# Minibinder design against a universal stress protein from Lactobacillaceae

The target is a universal stress protein from Lactobacillaceae, and the binder is a 69-residue minibinder. Every structure here is a model, and each gain, loss or tie in binding comes from computation rather than experiment.

Target sequence: MEKYKKIMVGLDGSEQSRLALERAIELAKLAGANLLLVTVQNDAKFMAMSAGTTATYRMDPMIVEDSRKQIREFMEKCVDQVKQEGIPVDAKIYYGDSKTELAEKLPESEDIDLIVIGATGLNRIERVLIGSNTNYIVQNAKCDVIIVKDPADSE

Starting binder sequence: MSLSDEALDDLLALLQIFMRSLEDDDDDDDYYYVVYRGPDGTRFYFDVRVYREDGEVVLEVDPLSARVR

The site combines a target helix, bearing R23, E26, L27 and L30, with an exposed strand running from D144 to K149. The binder's first strand pairs with that strand through backbone hydrogen bonds, its first helix lies against the target helix, and its second strand reaches target V138, Q139 and K149. All substitutions are in the binder. Each design is made from and compared with the baseline, the best design so far.

## 1. F18Y+Y33E

F18Y+Y33E scores far below the starting design. In the baseline, binder F18 rests against target L27 and I146, while Y33 covers target I147 and pairs with its backbone. The variant has no reliable pose, so its contacts are unknown. Both substitutions bring polar groups to hydrophobic surfaces, a plausible cost that cannot be assigned to either alone.

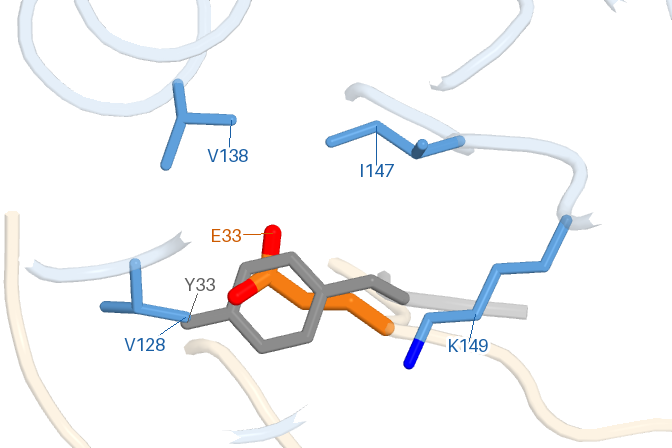
Y33E, laid onto the earlier pose, near target V138, I147 and K149, with the old side chain gray, the new one orange and target residues blue. Throughout, dashed lines are the polar contacts of just the one model drawn; the text counts only contacts that most of the models share.

## 2. Y32F+V35F

Y32F+V35F is expected to hurt binding severely. Binder Y32 hydrogen-bonds to target R23 and lies over I146 and V148, while V35 fits against target V138 and V145. Again no trustworthy pose emerges. Position 32 gives up a hydroxyl, and a ring at 35 may be too bulky for the paired strands, but the effects are not separated.

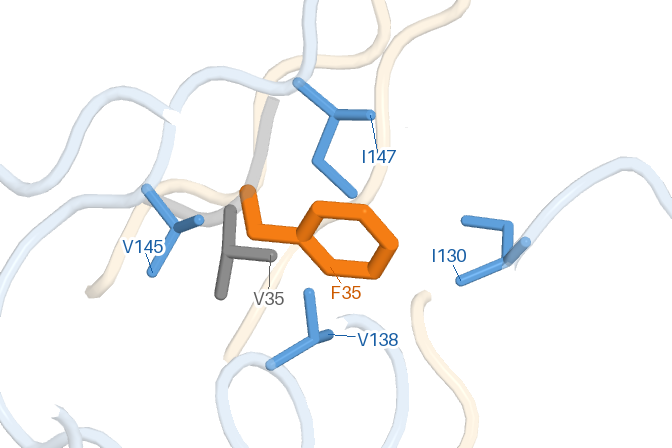
V35F beside target V138, V145 and I147.

## 3. I17L+Y33L

With I17L+Y33L, the binder is predicted to bind more tightly. Binder L17 keeps the isoleucine's contacts with target L27 and L30 and also reaches Y4 and A31. L33 preserves the pairing with target I147 and adds V138. Elsewhere, binder S21 gains hydrogen bonding to target R23, while D30 loses its salt bridge there. Both leucines appear to fit their hydrophobic surroundings better, and the pair enters the baseline.

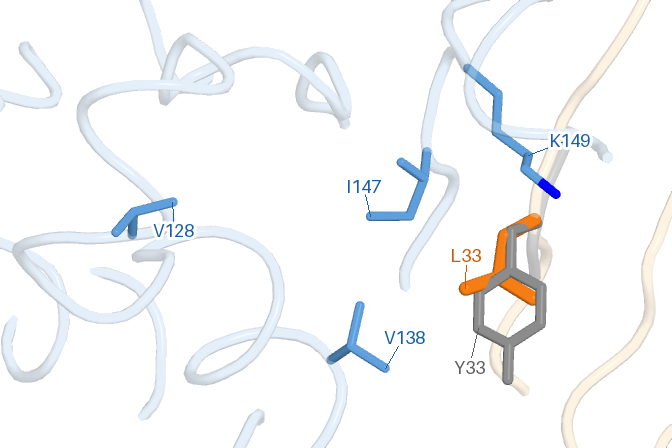
Y33L among target V138, I147 and K149.

## 4. A13E+D27R

A13E+D27R scores above the baseline. Neither old side chain holds a steady contact, and the new ones only graze the target: E13 at M1, E2 and K3, and R27 at L19. Such light contacts do not explain the gain, though an arginine might ease repulsion within the binder's very acidic loop. Both substitutions are carried forward.

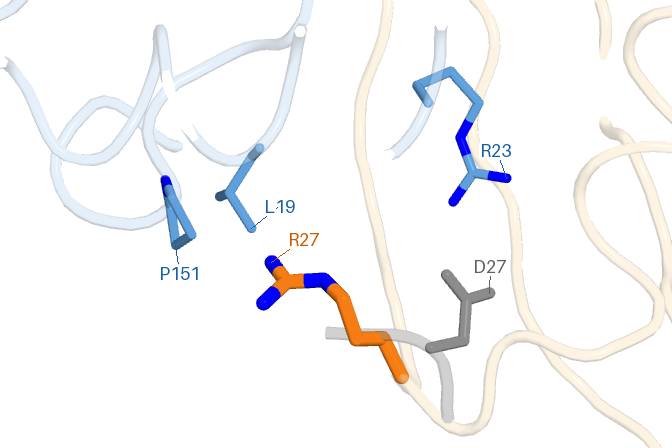
D27R near target L19, R23 and P151.

## 5. R37L

R37L leaves predicted binding about the same. Like the arginine, leucine lies against target K142 and C143 and makes a backbone hydrogen bond to D144. These contacts apparently need no positive charge. The baseline keeps R37.

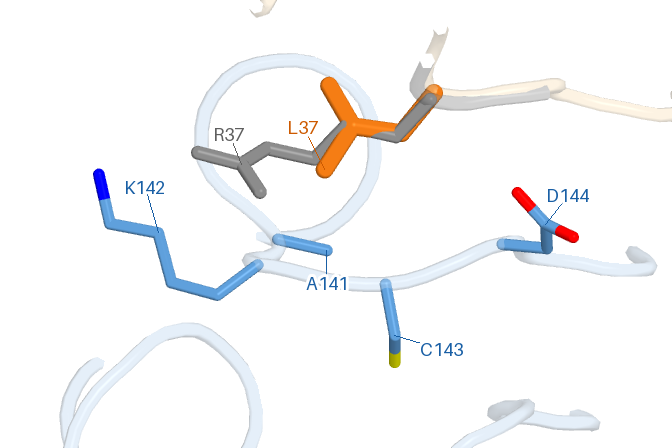
R37L beside target K142, C143 and D144.

## 6. F18L

F18L is expected to help. Binder F18 now touches target R23 and I146, whereas leucine touches only R23. Its neighbors gain, however: binder Y32 contacts target I146 and hydrogen-bonds to R23, and L14 reaches target L114. The smaller side chain may let the surrounding residues settle more closely. L18 joins the baseline.

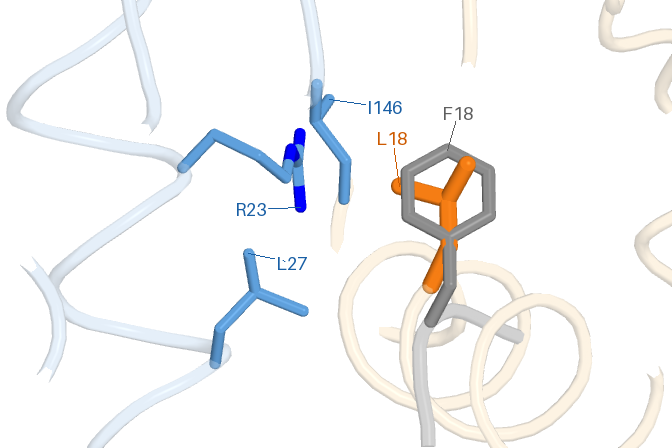
F18L with target R23, L27 and I146.

## 7. Y31P

Y31P scores level with the baseline. Proline retains the tyrosine's backbone hydrogen bond to target K149 and its contacts with K149 and S154, and adds P151. Since proline has no amide hydrogen, the bond presumably uses its carbonyl. The aromatic ring seems dispensable, but with no gain, Y31 stays.

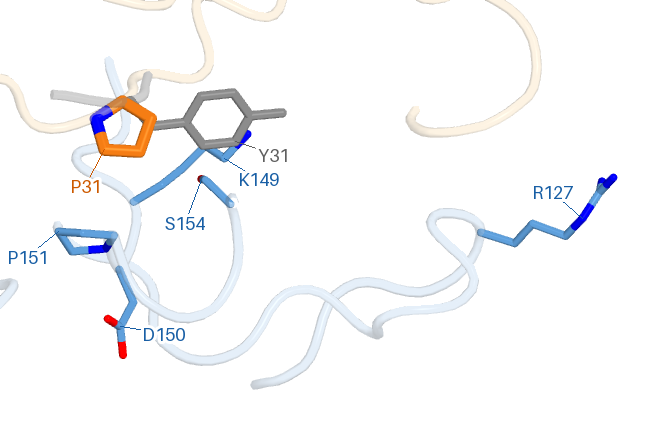
Y31P near target K149, P151 and S154.

## 8. Y31E+Y32Q

The Y31E+Y32Q design is predicted to bind far more weakly. Binder E31 keeps the tyrosine's contacts. Q32 still hydrogen-bonds to target R23 and touches V148, but loses I146, and binder L14 and L18 lose target L114 and R23, respectively. Removing the ring at 32 may loosen the packing between helix and strand, although the new charge at 31 could also contribute.

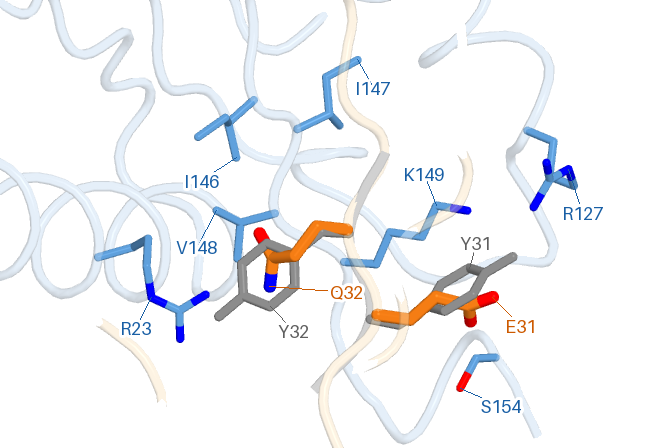
Y31E+Y32Q with target R23, I146, V148 and K149.

## 9. Y36H

Y36H falls far below the baseline. The tyrosine only brushes target K3 and D144, while histidine sits against D144 and hydrogen-bonds to it. Yet the pose shifts, and binder L17, L18 and S21 lose contact with target L27, R23 and E26, respectively. The new bond seems a poor exchange for helix packing, and Y36 may help hold the binder in position.

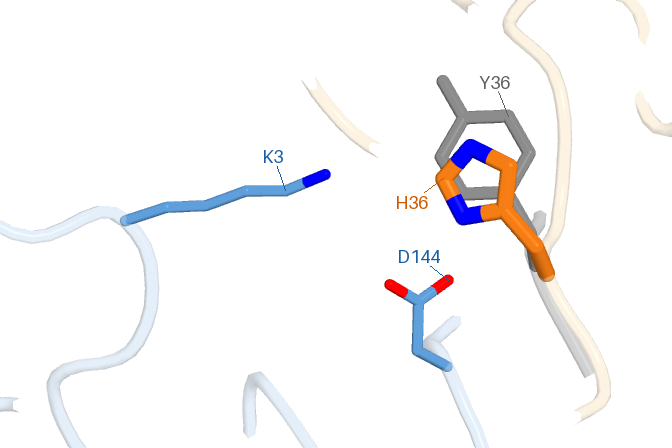
Y36H beside target K3 and D144.

## 10. Y31M

Y31M is expected neither to help nor to hurt. Methionine keeps the backbone bond and contact with target K149 but lets go of S154. As with proline, the backbone appears to matter more here than the side chain. The baseline is unchanged.

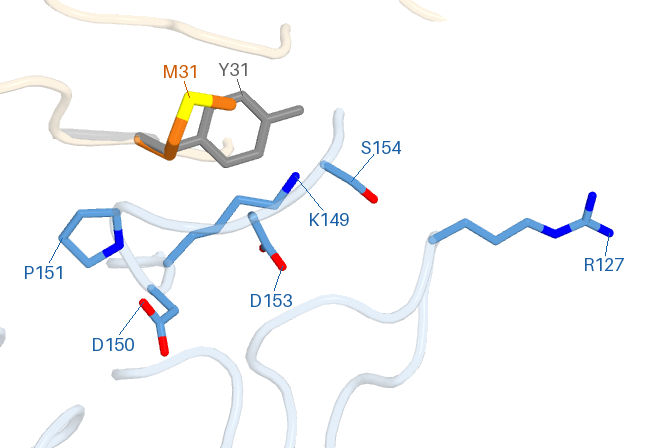
Y31M near target K149, P151 and S154.

## 11. S21A

Predicted binding weakens with S21A. Alanine still touches target E26 and L27, but the serine's side-chain and backbone hydrogen bonds to target R23 disappear, as does binder L18's contact with R23. The hydroxyl probably helps hold this arginine against the binder helix.

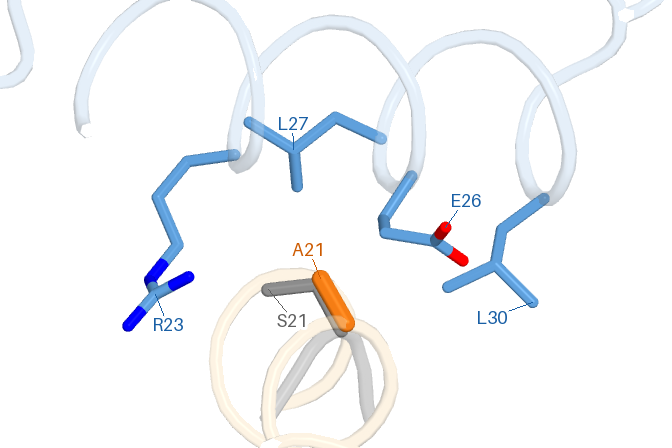
S21A with target R23, E26 and L27.

## 12. R27M+L33M

R27M+L33M scores below the baseline. Binder M27 loses the arginine's faint contact with target L19. M33 keeps the leucine's contacts with target V138 and I147, although neighboring Y32 loses I146. Either the lost loop charge or the more flexible side chain at 33 could be responsible.

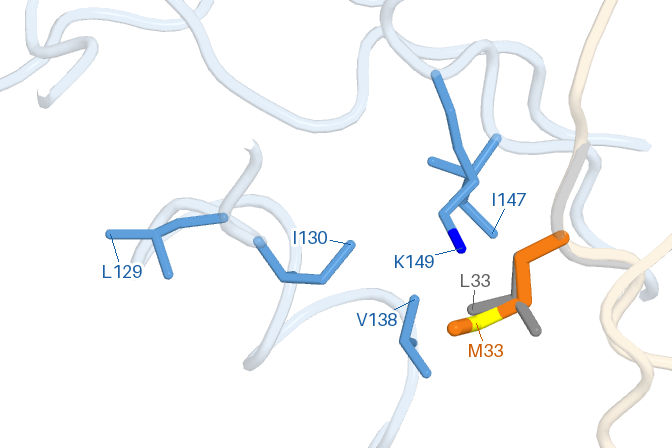
L33M among target L129, V138 and I147.

## 13. V35I

V35I makes no appreciable difference to predicted binding. Isoleucine preserves the pairing and packing with target V145 and reaches V138, but binder L33 loses V138, so the contact merely changes hands. There seems to be room for an extra methyl group, with no reward for it. V35 stays.

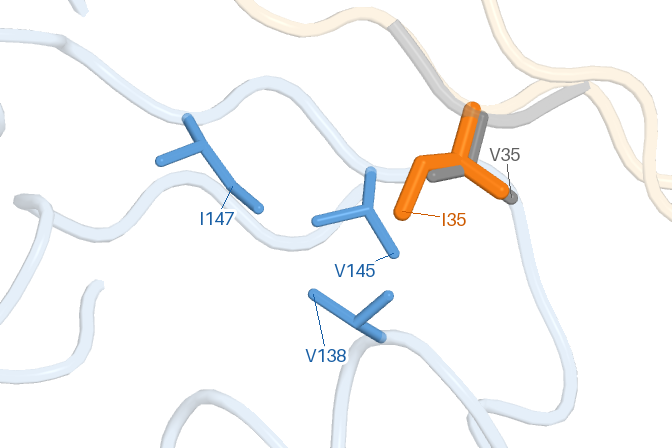
V35I beside target V138, V145 and I147.

## 14. Y31F

Y31F ties with the baseline. The backbone bond to target K149 persists, while the ring moves from K149 and S154 to P151. Binder D29 also gains a salt bridge to target R23. Once again the side-chain contacts at 31 rearrange to little effect, and the tyrosine is retained.

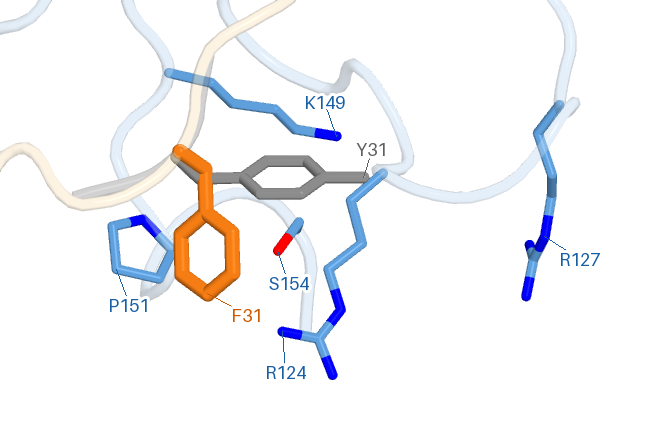
Y31F near target K149, P151 and S154.

## 15. R27Y+R37N

R27Y+R37N is expected to hurt. Binder Y27 goes beyond the arginine's light touch, lying against target L19 and E22 and hydrogen-bonding to E22. N37 adds hydrogen bonds to the backbone of target A141 and C143. Meanwhile, binder R43 loses its packing against target Q139 and its bond to the N140 backbone. That disturbance, or the removal of positive charge from an acidic binder, may outweigh the new bonds.

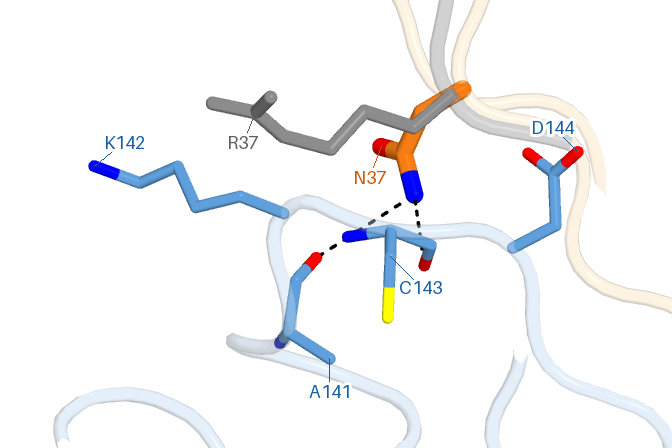
R37N with target A141, K142, C143 and D144.

## 16. L18F+L22E

L18F+L22E scores far below the baseline. Both binder leucines lie against target R23. F18 touches R23 and E26, but E22 makes no lasting contact, despite a charge that could complement the arginine. The pose shifts, pulling binder L14 off target L114 and D144, and L17 off target Y4. Restoring F18 undoes an earlier gain, and the size of the drop suggests that losing L22 costs something too.

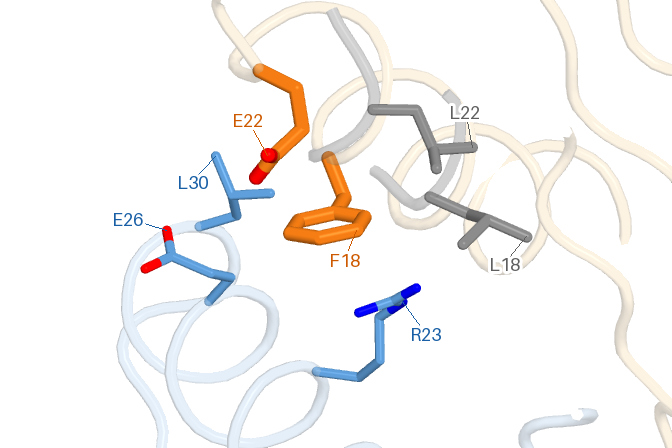
L18F+L22E near target R23, E26 and L30, with the old binder laid onto the new pose.

## 17. D25P+R43E

The binder carrying D25P+R43E is predicted to bind more weakly. Proline forfeits binder D25's salt bridge to target R23. Binder R43 hydrogen-bonds to the backbone of target Q139, N140 and A141, whereas glutamate, which cannot donate to backbone carbonyls, only skims V138 and Q139. Either loss could explain the result, and a new salt bridge from binder R27 to target E26 does not make up for them.

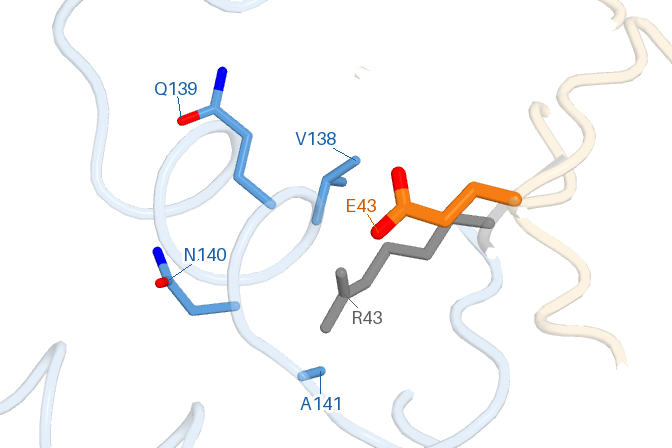
R43E beside target Q139, N140 and A141.

## 18. Y32F+D47L

Y32F+D47L scores about even with the baseline. Binder F32 keeps target V148 but loses I146 and the hydrogen bond to R23. L47 gives up the salt bridge to target K149, and binder Y31 loses its backbone bond there. Unless the substitutions offset each other, these contacts contribute little. The tolerance of F32 also points to V35F as the likelier problem in design 2, though the baselines differ. Neither substitution is adopted.

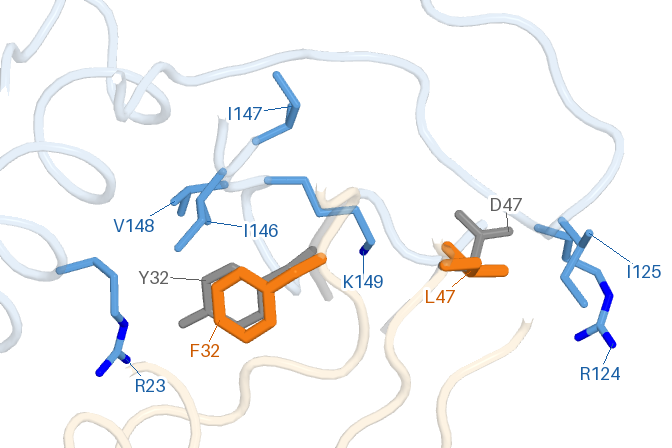
Y32F+D47L with target R23, I146, V148 and K149.

## 19. R20E+L33Y

R20E+L33Y lowers predicted binding. Binder R20 rests on target L30, while glutamate makes only glancing contact with L30 and M1. Y33 keeps the pairing with target I147 but trades V138 for L129. The result fits a preference for leucine at 33, although the reduced packing and reversed charge at 20 could equally account for it.

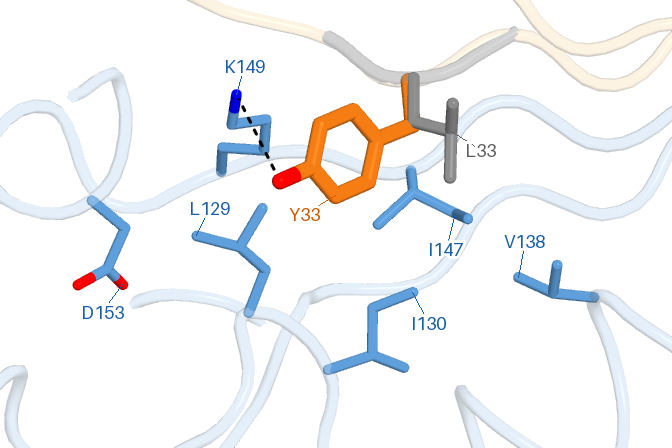
L33Y among target L129, V138 and I147.

## The final design

The best design overall is design 6, which carries A13E+I17L+F18L+D27R+Y33L. It scores far above the starting design, and its interface is predicted with confidence.

Final binder sequence: MSLSDEALDDLLELLQLLMRSLEDDDRDDDYYLVVYRGPDGTRFYFDVRVYREDGEVVLEVDPLSARVR

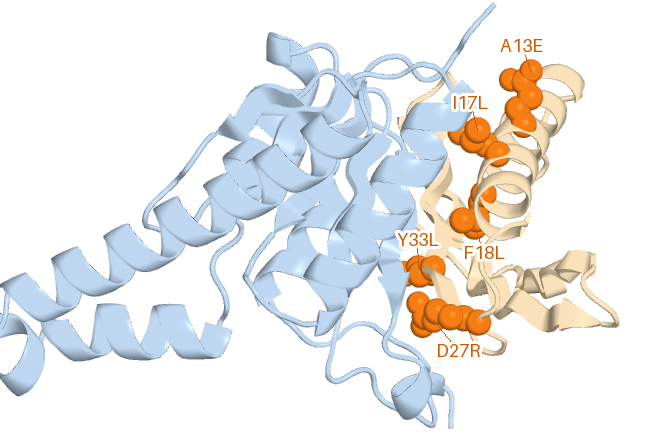
The whole final complex, with the target pale blue, the binder pale orange and the side chains that differ from the start shown as orange spheres.

## What this target wants from a binder

The predictions favor a strand paired with the target's edge at V145 and I147, with modest aliphatic side chains facing V138, V145 and I147. Leucine suits binder position 33, and valine or isoleucine suits 35. An aromatic ring at 32, over target I146 and V148, appears more important than its hydroxyl. Position 31 accepts tyrosine, phenylalanine, methionine or proline, and 37 accepts arginine or leucine.

On the binder helix, the models favor L14 and L17 against the hydrophobic surface around target Y4, L27, L30 and L114. Target R23 is best met by leucine rather than phenylalanine at 18 and a hydrogen-bonding serine at 21, with L22 and D25 alongside. R43, which donates to the backbone around target N140, is worth keeping, as is the E13 and R27 pair, though the evidence for these comes only from combined substitutions.

The predictions argue against histidine at 36 and alanine at 21. Less directly, they argue against a bulky ring at 35, glutamine at 32, and glutamate at 20, 22, 33 or 43. New polar contacts at the rim are not expected to pay when they come at the expense of the helix's packing against the target.